Scientist: The target is the Secretion system C-terminal sorting domain-containing protein from Cytophagales.

Target sequence: MNTYQDSVKHLLNIEVGIKTLENVKVTLYNMFGQAVLSTITNISNGKVTLKVATLSHGTYQAHIQTADRLVVKRVVKQ

Starting minibinder: ESIFDKLEKLVKEALKIFGGLKVKFFRSEDSLSVQIGNHVFAFLLSKGKIKMMFPEEEKEFESLEELKKYLEKQIKELEKKLKQ

A model of the two together, with the target as the first chain:
Amino acid sequence: MNTYQDSVKHLLNIEVGIKTLENVKVTLYNMFGQAVLSTITNISNGKVTLKVATLSHGTYQAHIQTADRLVVKRVVKQ
Amino acid sequence: ESIFDKLEKLVKEALKIFGGLKVKFFRSEDSLSVQIGNHVFAFLLSKGKIKMMFPEEEKEFESLEELKKYLEKQIKELEKKLKQ
């Protein structure tokens, strides 16, 4: 599992295989192809942490993007 | 018609050969990912080139036509393997 959650804080952690990188664009899409969250954040300790309190439970696709790399993860909010 | 509109059409045409595959597209301003069942691959526009990314490799293309030729070749190779 490349993701895990802290339900009390509504946090979604996505493991991305890059230990540290600043100013990455992260977008979550629902399964209808609609972007439901978009933010600029950092990769720290190989992961990106997103606040997902406003998202419905279900499956999403995450894009973690820099100028010349794109990491795509399938993630589930429980 | 954008480059990603053309890419979506190209992928859909390529996948008609396999019939019945469920394909989902996820698009941003400069990226497009494609989900087929549990498999995902993606396209990124970077420095005037198209990067196609698989789980363990990536390839760059100078144009949509170059990418089309590559995809047609890969489909022919897959068809050959399925008949063996």

Colleague: All structures and binding effects here are inferred by computation, and none is measured.

Scientist: The first trial is Val34Ile+Gln35Leu, in the binder's second strand. What do the old residues touch?

Colleague: That is unknown, since the starting design, our reference, has no reliable placement on the target. The mutant scores below it, and the added hydrophobic bulk settles no pose.

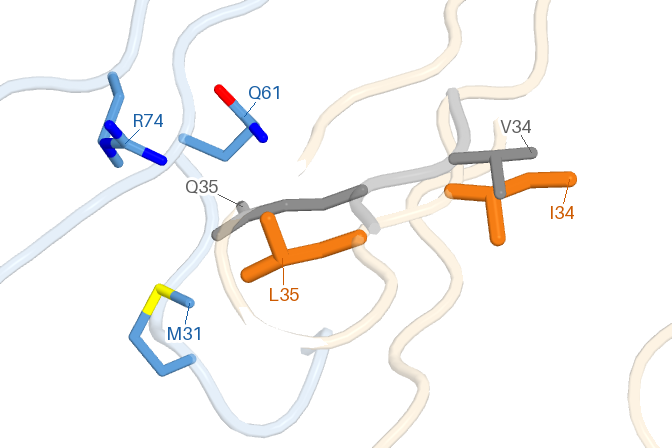
Val34Ile+Gln35Leu near target Met31, Gln61 and Arg74, with old side chains gray, new ones orange and target residues blue. Dashes in these pictures mark polar contacts in a single prediction; the discussion ignores those that don't recur across predictions.

Scientist: What about Phe26His+Gln35Phe, in the first and second strands?

Colleague: It is expected to be a weaker binder. One ring becomes polar and another is added, but the docking stays uncertain.

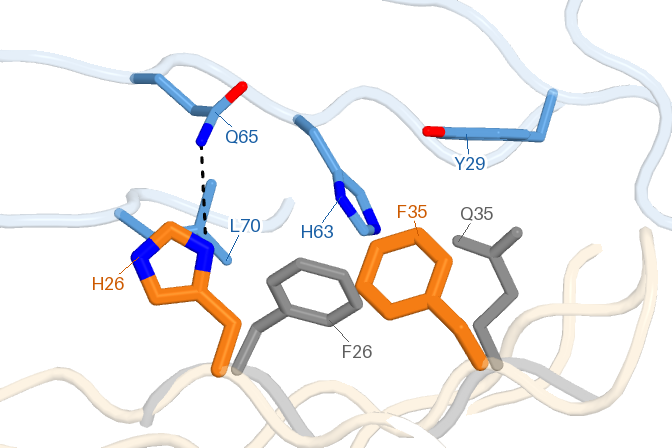
Phe26His+Gln35Phe with target Tyr29, His63, Gln65 and Leu70.

Scientist: And Ser33Trp, in the second strand?

Colleague: It is inferior by the score. A large ring may be hard to accommodate where a small hydroxyl sat, though no dependable pose confirms that.

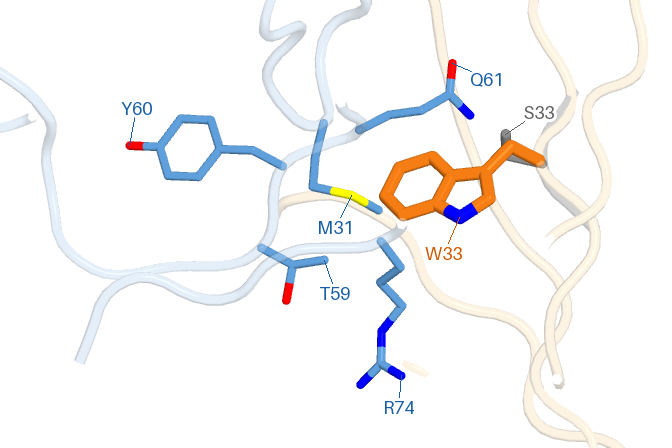
Ser33Trp with target Met31, Tyr60, Gln61 and Arg74.

Scientist: How does Gln35Leu+Val40Ile+Ser46Pro fare, across the second and third strands?

Colleague: It is predicted to bind more weakly, with no clear placement. Proline removes a backbone hydrogen-bond donor and could disturb the strand, but its effect isn't isolated.

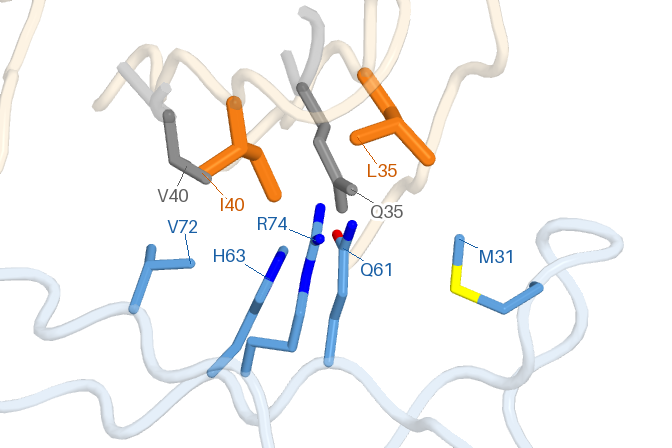
Gln35Leu and Val40Ile with target Gln61, His63, Val72 and Arg74.

Scientist: Next is Ser28Thr+Ser31Tyr, in a loop and the second strand.

Colleague: That scores below the reference. Both keep a hydroxyl while growing, and no trustworthy contacts emerge.

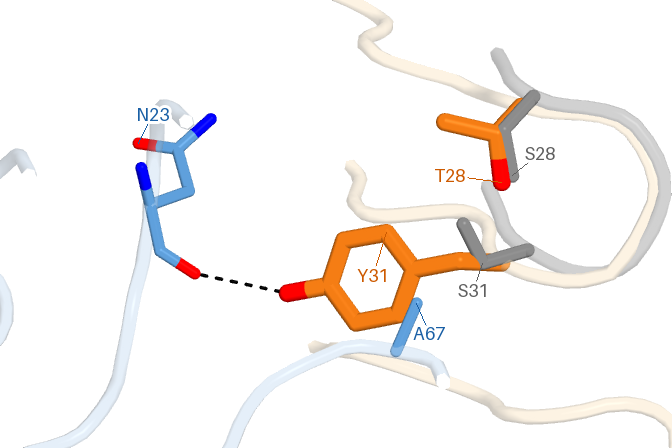
Ser28Thr+Ser31Tyr with target Asn23 and Ala67.

Scientist: What of Phe4Met+Ser31Thr+Gly37Lys, spanning the first helix, second strand and a loop?

Colleague: Weaker binding is predicted, and the pose remains unresolved. Losing glycine might strain the loop, though any of the three could be responsible.

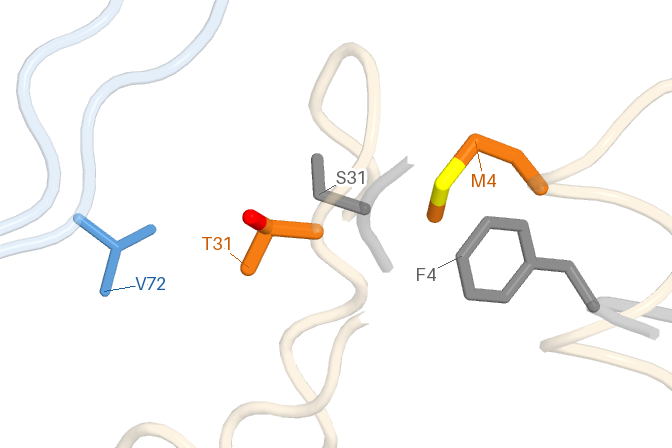
Phe4Met and Ser31Thr with target Val72.

Scientist: Arg27Thr+Lys51Ile removes positive charges from the first and fourth strands. What follows?

Colleague: It is inferior by the score, with no credible interface to explain why.

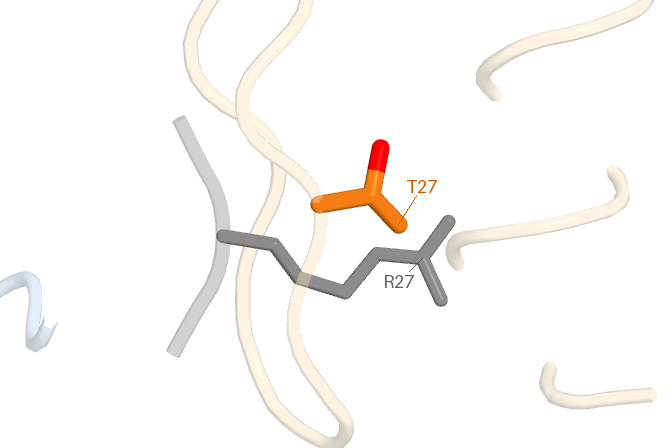
Arg27Thr, with no target residue close enough to draw.

Scientist: And Phe26Ala+Arg27Leu, neighbors in the first strand?

Colleague: We expect a weaker binder. It gives up an aromatic surface and a charge, and finds no definite position.

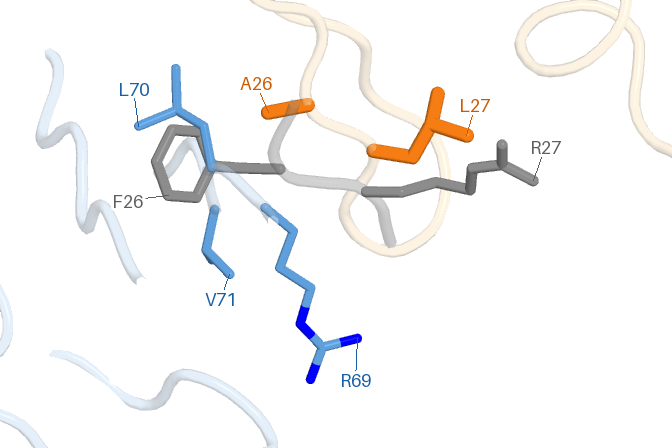
Phe26Ala+Arg27Leu with target Arg69, Leu70 and Val71.

Scientist: What does Ile3Lys do in the first helix?

Colleague: It scores below the reference, still without a clear pose. Charge replacing a hydrophobic side chain might unsettle the binder's own packing.

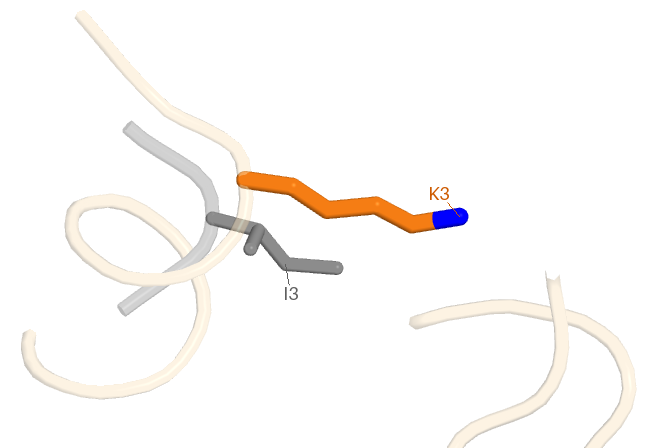
Ile3Lys, with no target residue close enough to draw.

Scientist: How about Met53Ile, in the fourth strand?

Colleague: It scores about level, so the reference stays. One hydrophobic residue replaces another, and the placement remains doubtful.

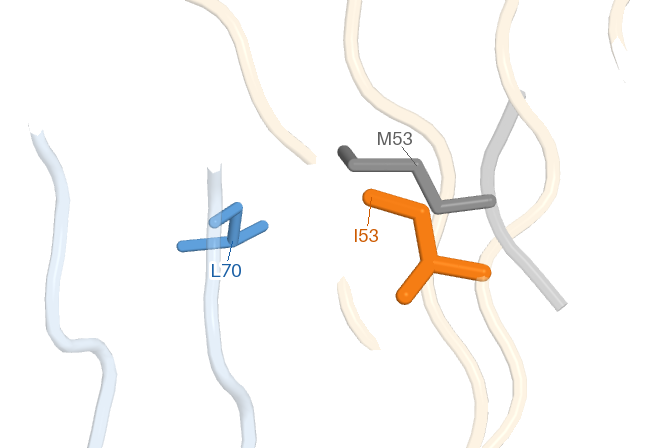
Met53Ile with target Leu70.

Scientist: And Phe26Glu+Met53Lys, in the first and fourth strands?

Colleague: It is predicted to bind more weakly. Charging two hydrophobic positions could make them costlier to bury, but no firm pose shows this.

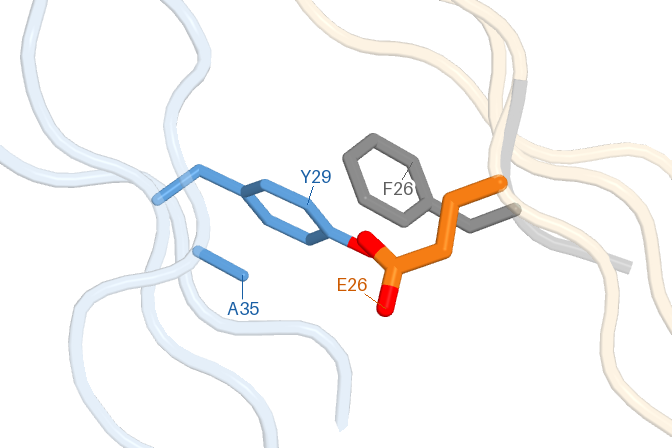
Phe26Glu with target Tyr29 and Ala35.

Scientist: What happens with Lys51Leu, in the fourth strand?

Colleague: The score is essentially unchanged, and the reference stands. With the docking unresolved, this says little about that charge.

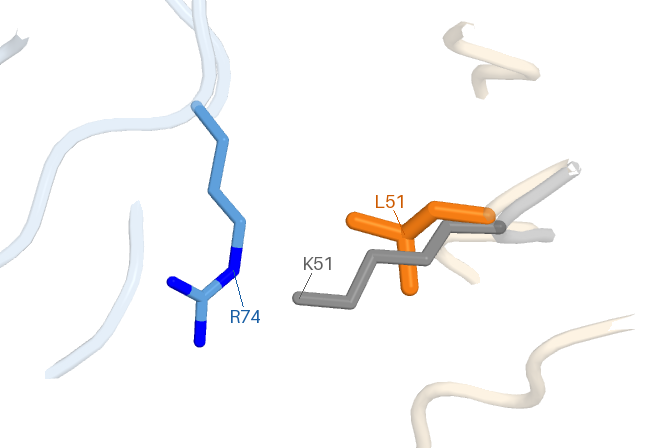
Lys51Leu with target Arg74.

Scientist: Now Leu21Glu+Ser31Thr+Gln35Leu, one in a loop and two in the second strand?

Colleague: It scores above the starting design and becomes the reference, now with a credible pose. Binder Thr31 hydrogen-bonds to target His63 and rests against Gln65 and Leu70, while binder Leu35 grazes target Met31 and Gln61. Binder Glu21 makes no lasting contact.

Threonine's hydroxyl and methyl plausibly suit that mixed polar and hydrophobic patch. Yet Ser31Thr and Gln35Leu both appeared in lower-scoring combinations, so no single mutation earns the credit.

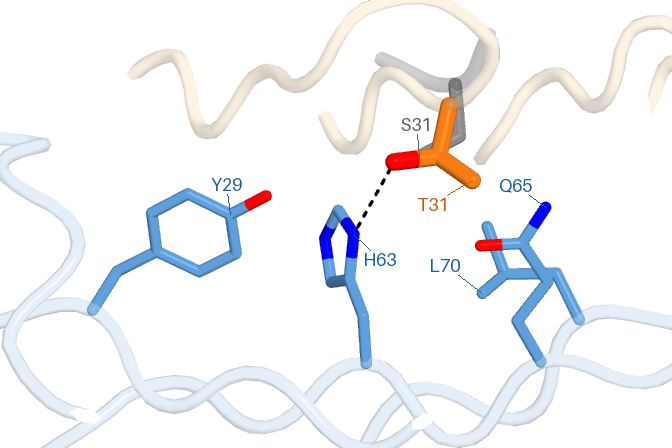
Ser31Thr with target Tyr29, His63, Gln65 and Leu70.

Scientist: What do the old residues touch in Phe26Val+Leu44Tyr?

Colleague: Binder Phe26 lies against target Tyr29, Met31, Gly33 and Gln61. Binder Leu44, in the third strand, meets target Gln65, Asp68 and Arg69. The mutant is predicted to bind far more weakly and loses its defined pose. Valine may cover too little of the ring's patch, or tyrosine may crowd the target's loop.

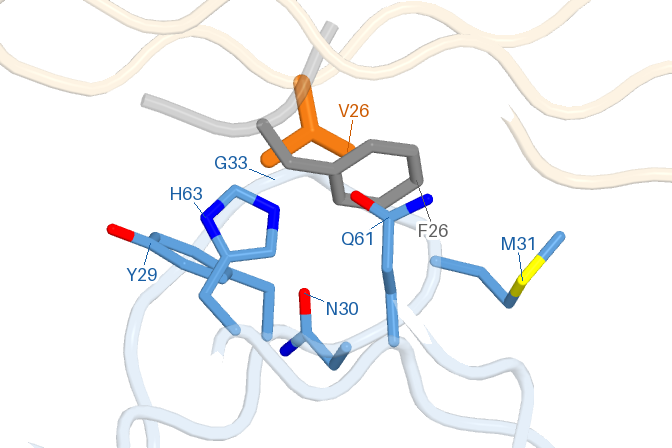
Phe26Val with target Tyr29, Met31, Gly33 and Gln61.

Scientist: And Val40Thr, in the third strand?

Colleague: Binder Val40 sits against target Val72. The mutant is far superior by the score and becomes the reference. Thr40 keeps that contact, and binder Ser33 gains a hydrogen bond to target Gln61, while binder Thr31 and Leu44 stop packing against target Gln65.

Threonine retains valine's branched shape but adds polarity, which may let the sheet settle more favorably. The new hydrogen bond forms elsewhere, so the benefit seems indirect.

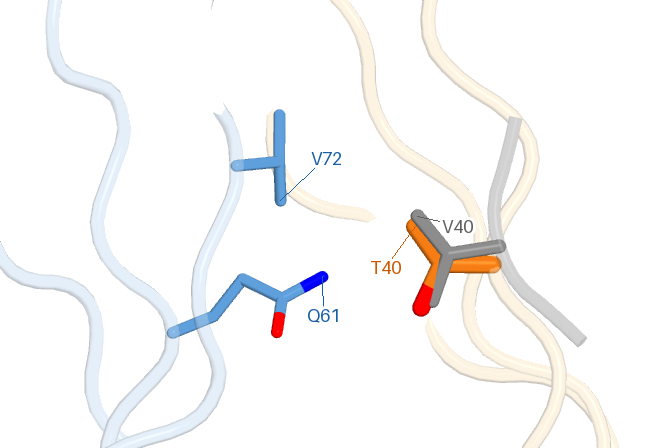
Val40Thr with target Gln61 and Val72.

Scientist: What about Asp30Ala+Leu44Met?

Colleague: Binder Asp30, in a loop, hydrogen-bonds to target Gln65, and binder Leu44 now nestles against target Asp68, Arg69 and Leu70. The pair scores far below the reference, and the placement becomes unreliable. Alanine cannot make that side-chain bond, and flexible methionine may fit less snugly than leucine. Either could account for it.

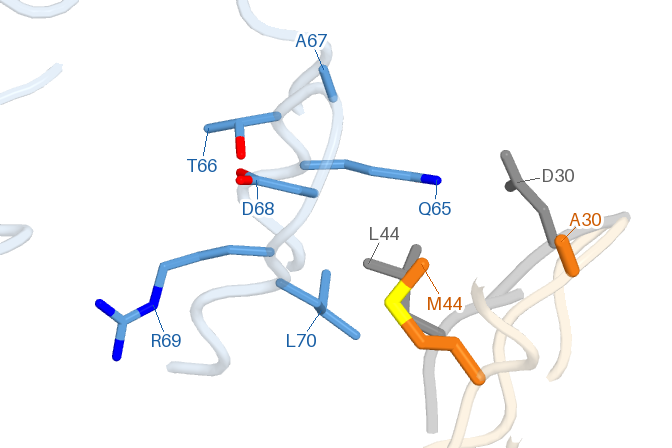
Asp30Ala+Leu44Met with target Gln65, Asp68, Arg69 and Leu70.

Scientist: How does Phe26Leu+Asn38Lys+Leu44Val compare?

Colleague: Binder Phe26 and Leu44 hold the patches just described, and the binder's loop residue Asn38 brushes target Arg74. This is expected to be a far weaker binder, with no settled pose. Two packing side chains shrink, and lysine brings positive charge toward an arginine. Any of these might contribute.

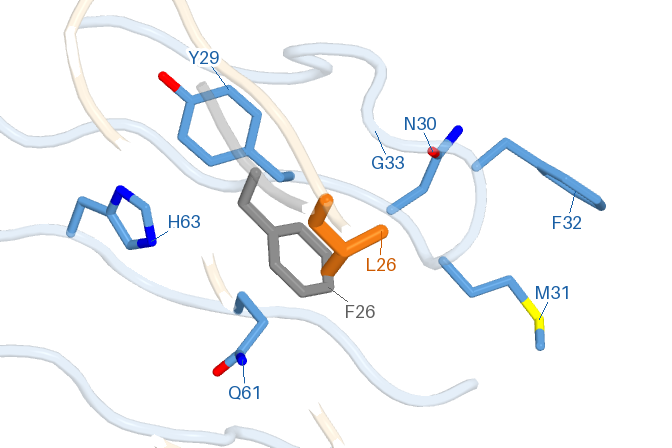
Phe26Leu with target Tyr29, Met31, Gly33 and Gln61.

Scientist: And Leu15Val+Lys24His?

Colleague: Binder Leu15, in the first helix, has no persistent target contact, while binder Lys24, in the first strand, leans on target Met31. The mutant is predicted to bind far more tightly and becomes the reference. His24 still meets that methionine, and Val15 stays off the interface.

A flat ring may suit methionine better than a flexible, charged chain, or valine may adjust the binder's own packing. The contacts don't explain the size of the gain.

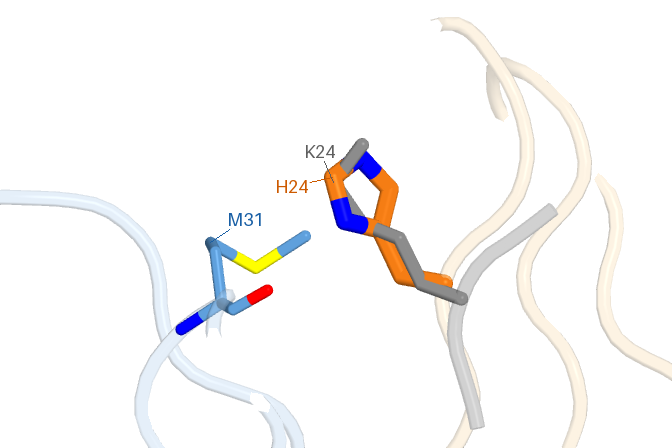
Lys24His with target Met31.

Scientist: Which design is best overall?

Colleague: That one, which scores far above the start and has a confidently predicted interface. It carries Leu15Val+Leu21Glu+Lys24His+Ser31Thr+Gln35Leu+Val40Thr.

Final sequence: ESIFDKLEKLVKEAVKIFGGEKVHFFRSEDTLSVLIGNHTFAFLLSKGKIKMMFPEEEKEFESLEELKKYLEKQIKELEKKLKQ

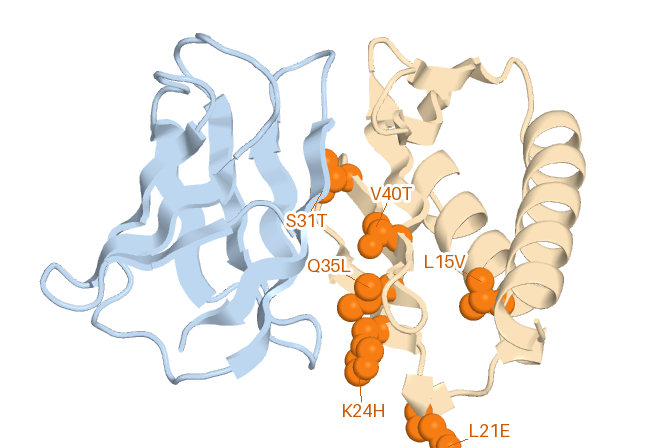
The final complex, with the target pale blue, the binder pale orange and side chains that differ from the start as orange spheres.

Scientist: So what does this target want from a binder?

Colleague: The predictions favor a sheet with small polar side chains amid larger packing ones. Binder Thr31 and Ser33 both hydrogen-bond to target His63, and Ser33 also bonds to Gln61. Target Val72 is covered by binder Ser33, Thr40 and Ala42. Threonine over valine at binder position 40 is the only gain traced to a single mutation.

Around these, the favored design sets the ring of binder Phe26 on target Tyr29, Met31, Gly33 and Gln61, with binder His24 also on Met31. Binder Leu44 packs along target Asp68, Arg69 and Leu70, and binder Thr31 and Met53 share that leucine.

Polar groups secure the edges. Binder Asp30 hydrogen-bonds to target Gln65, and binder Asn38 to target Arg74, against which binder Leu35 packs. Binder Ser46 and Lys51 bond to the backbone of target Ala67 and Asp68, respectively.

The predictions argue against tryptophan at binder position 33 and lysine at 3, though both were tried without a reliable pose. They also discourage replacing binder Phe26 or Leu44, removing Asp30 or putting lysine at 38, but those mutations came only in combinations, so their individual costs remain uncertain.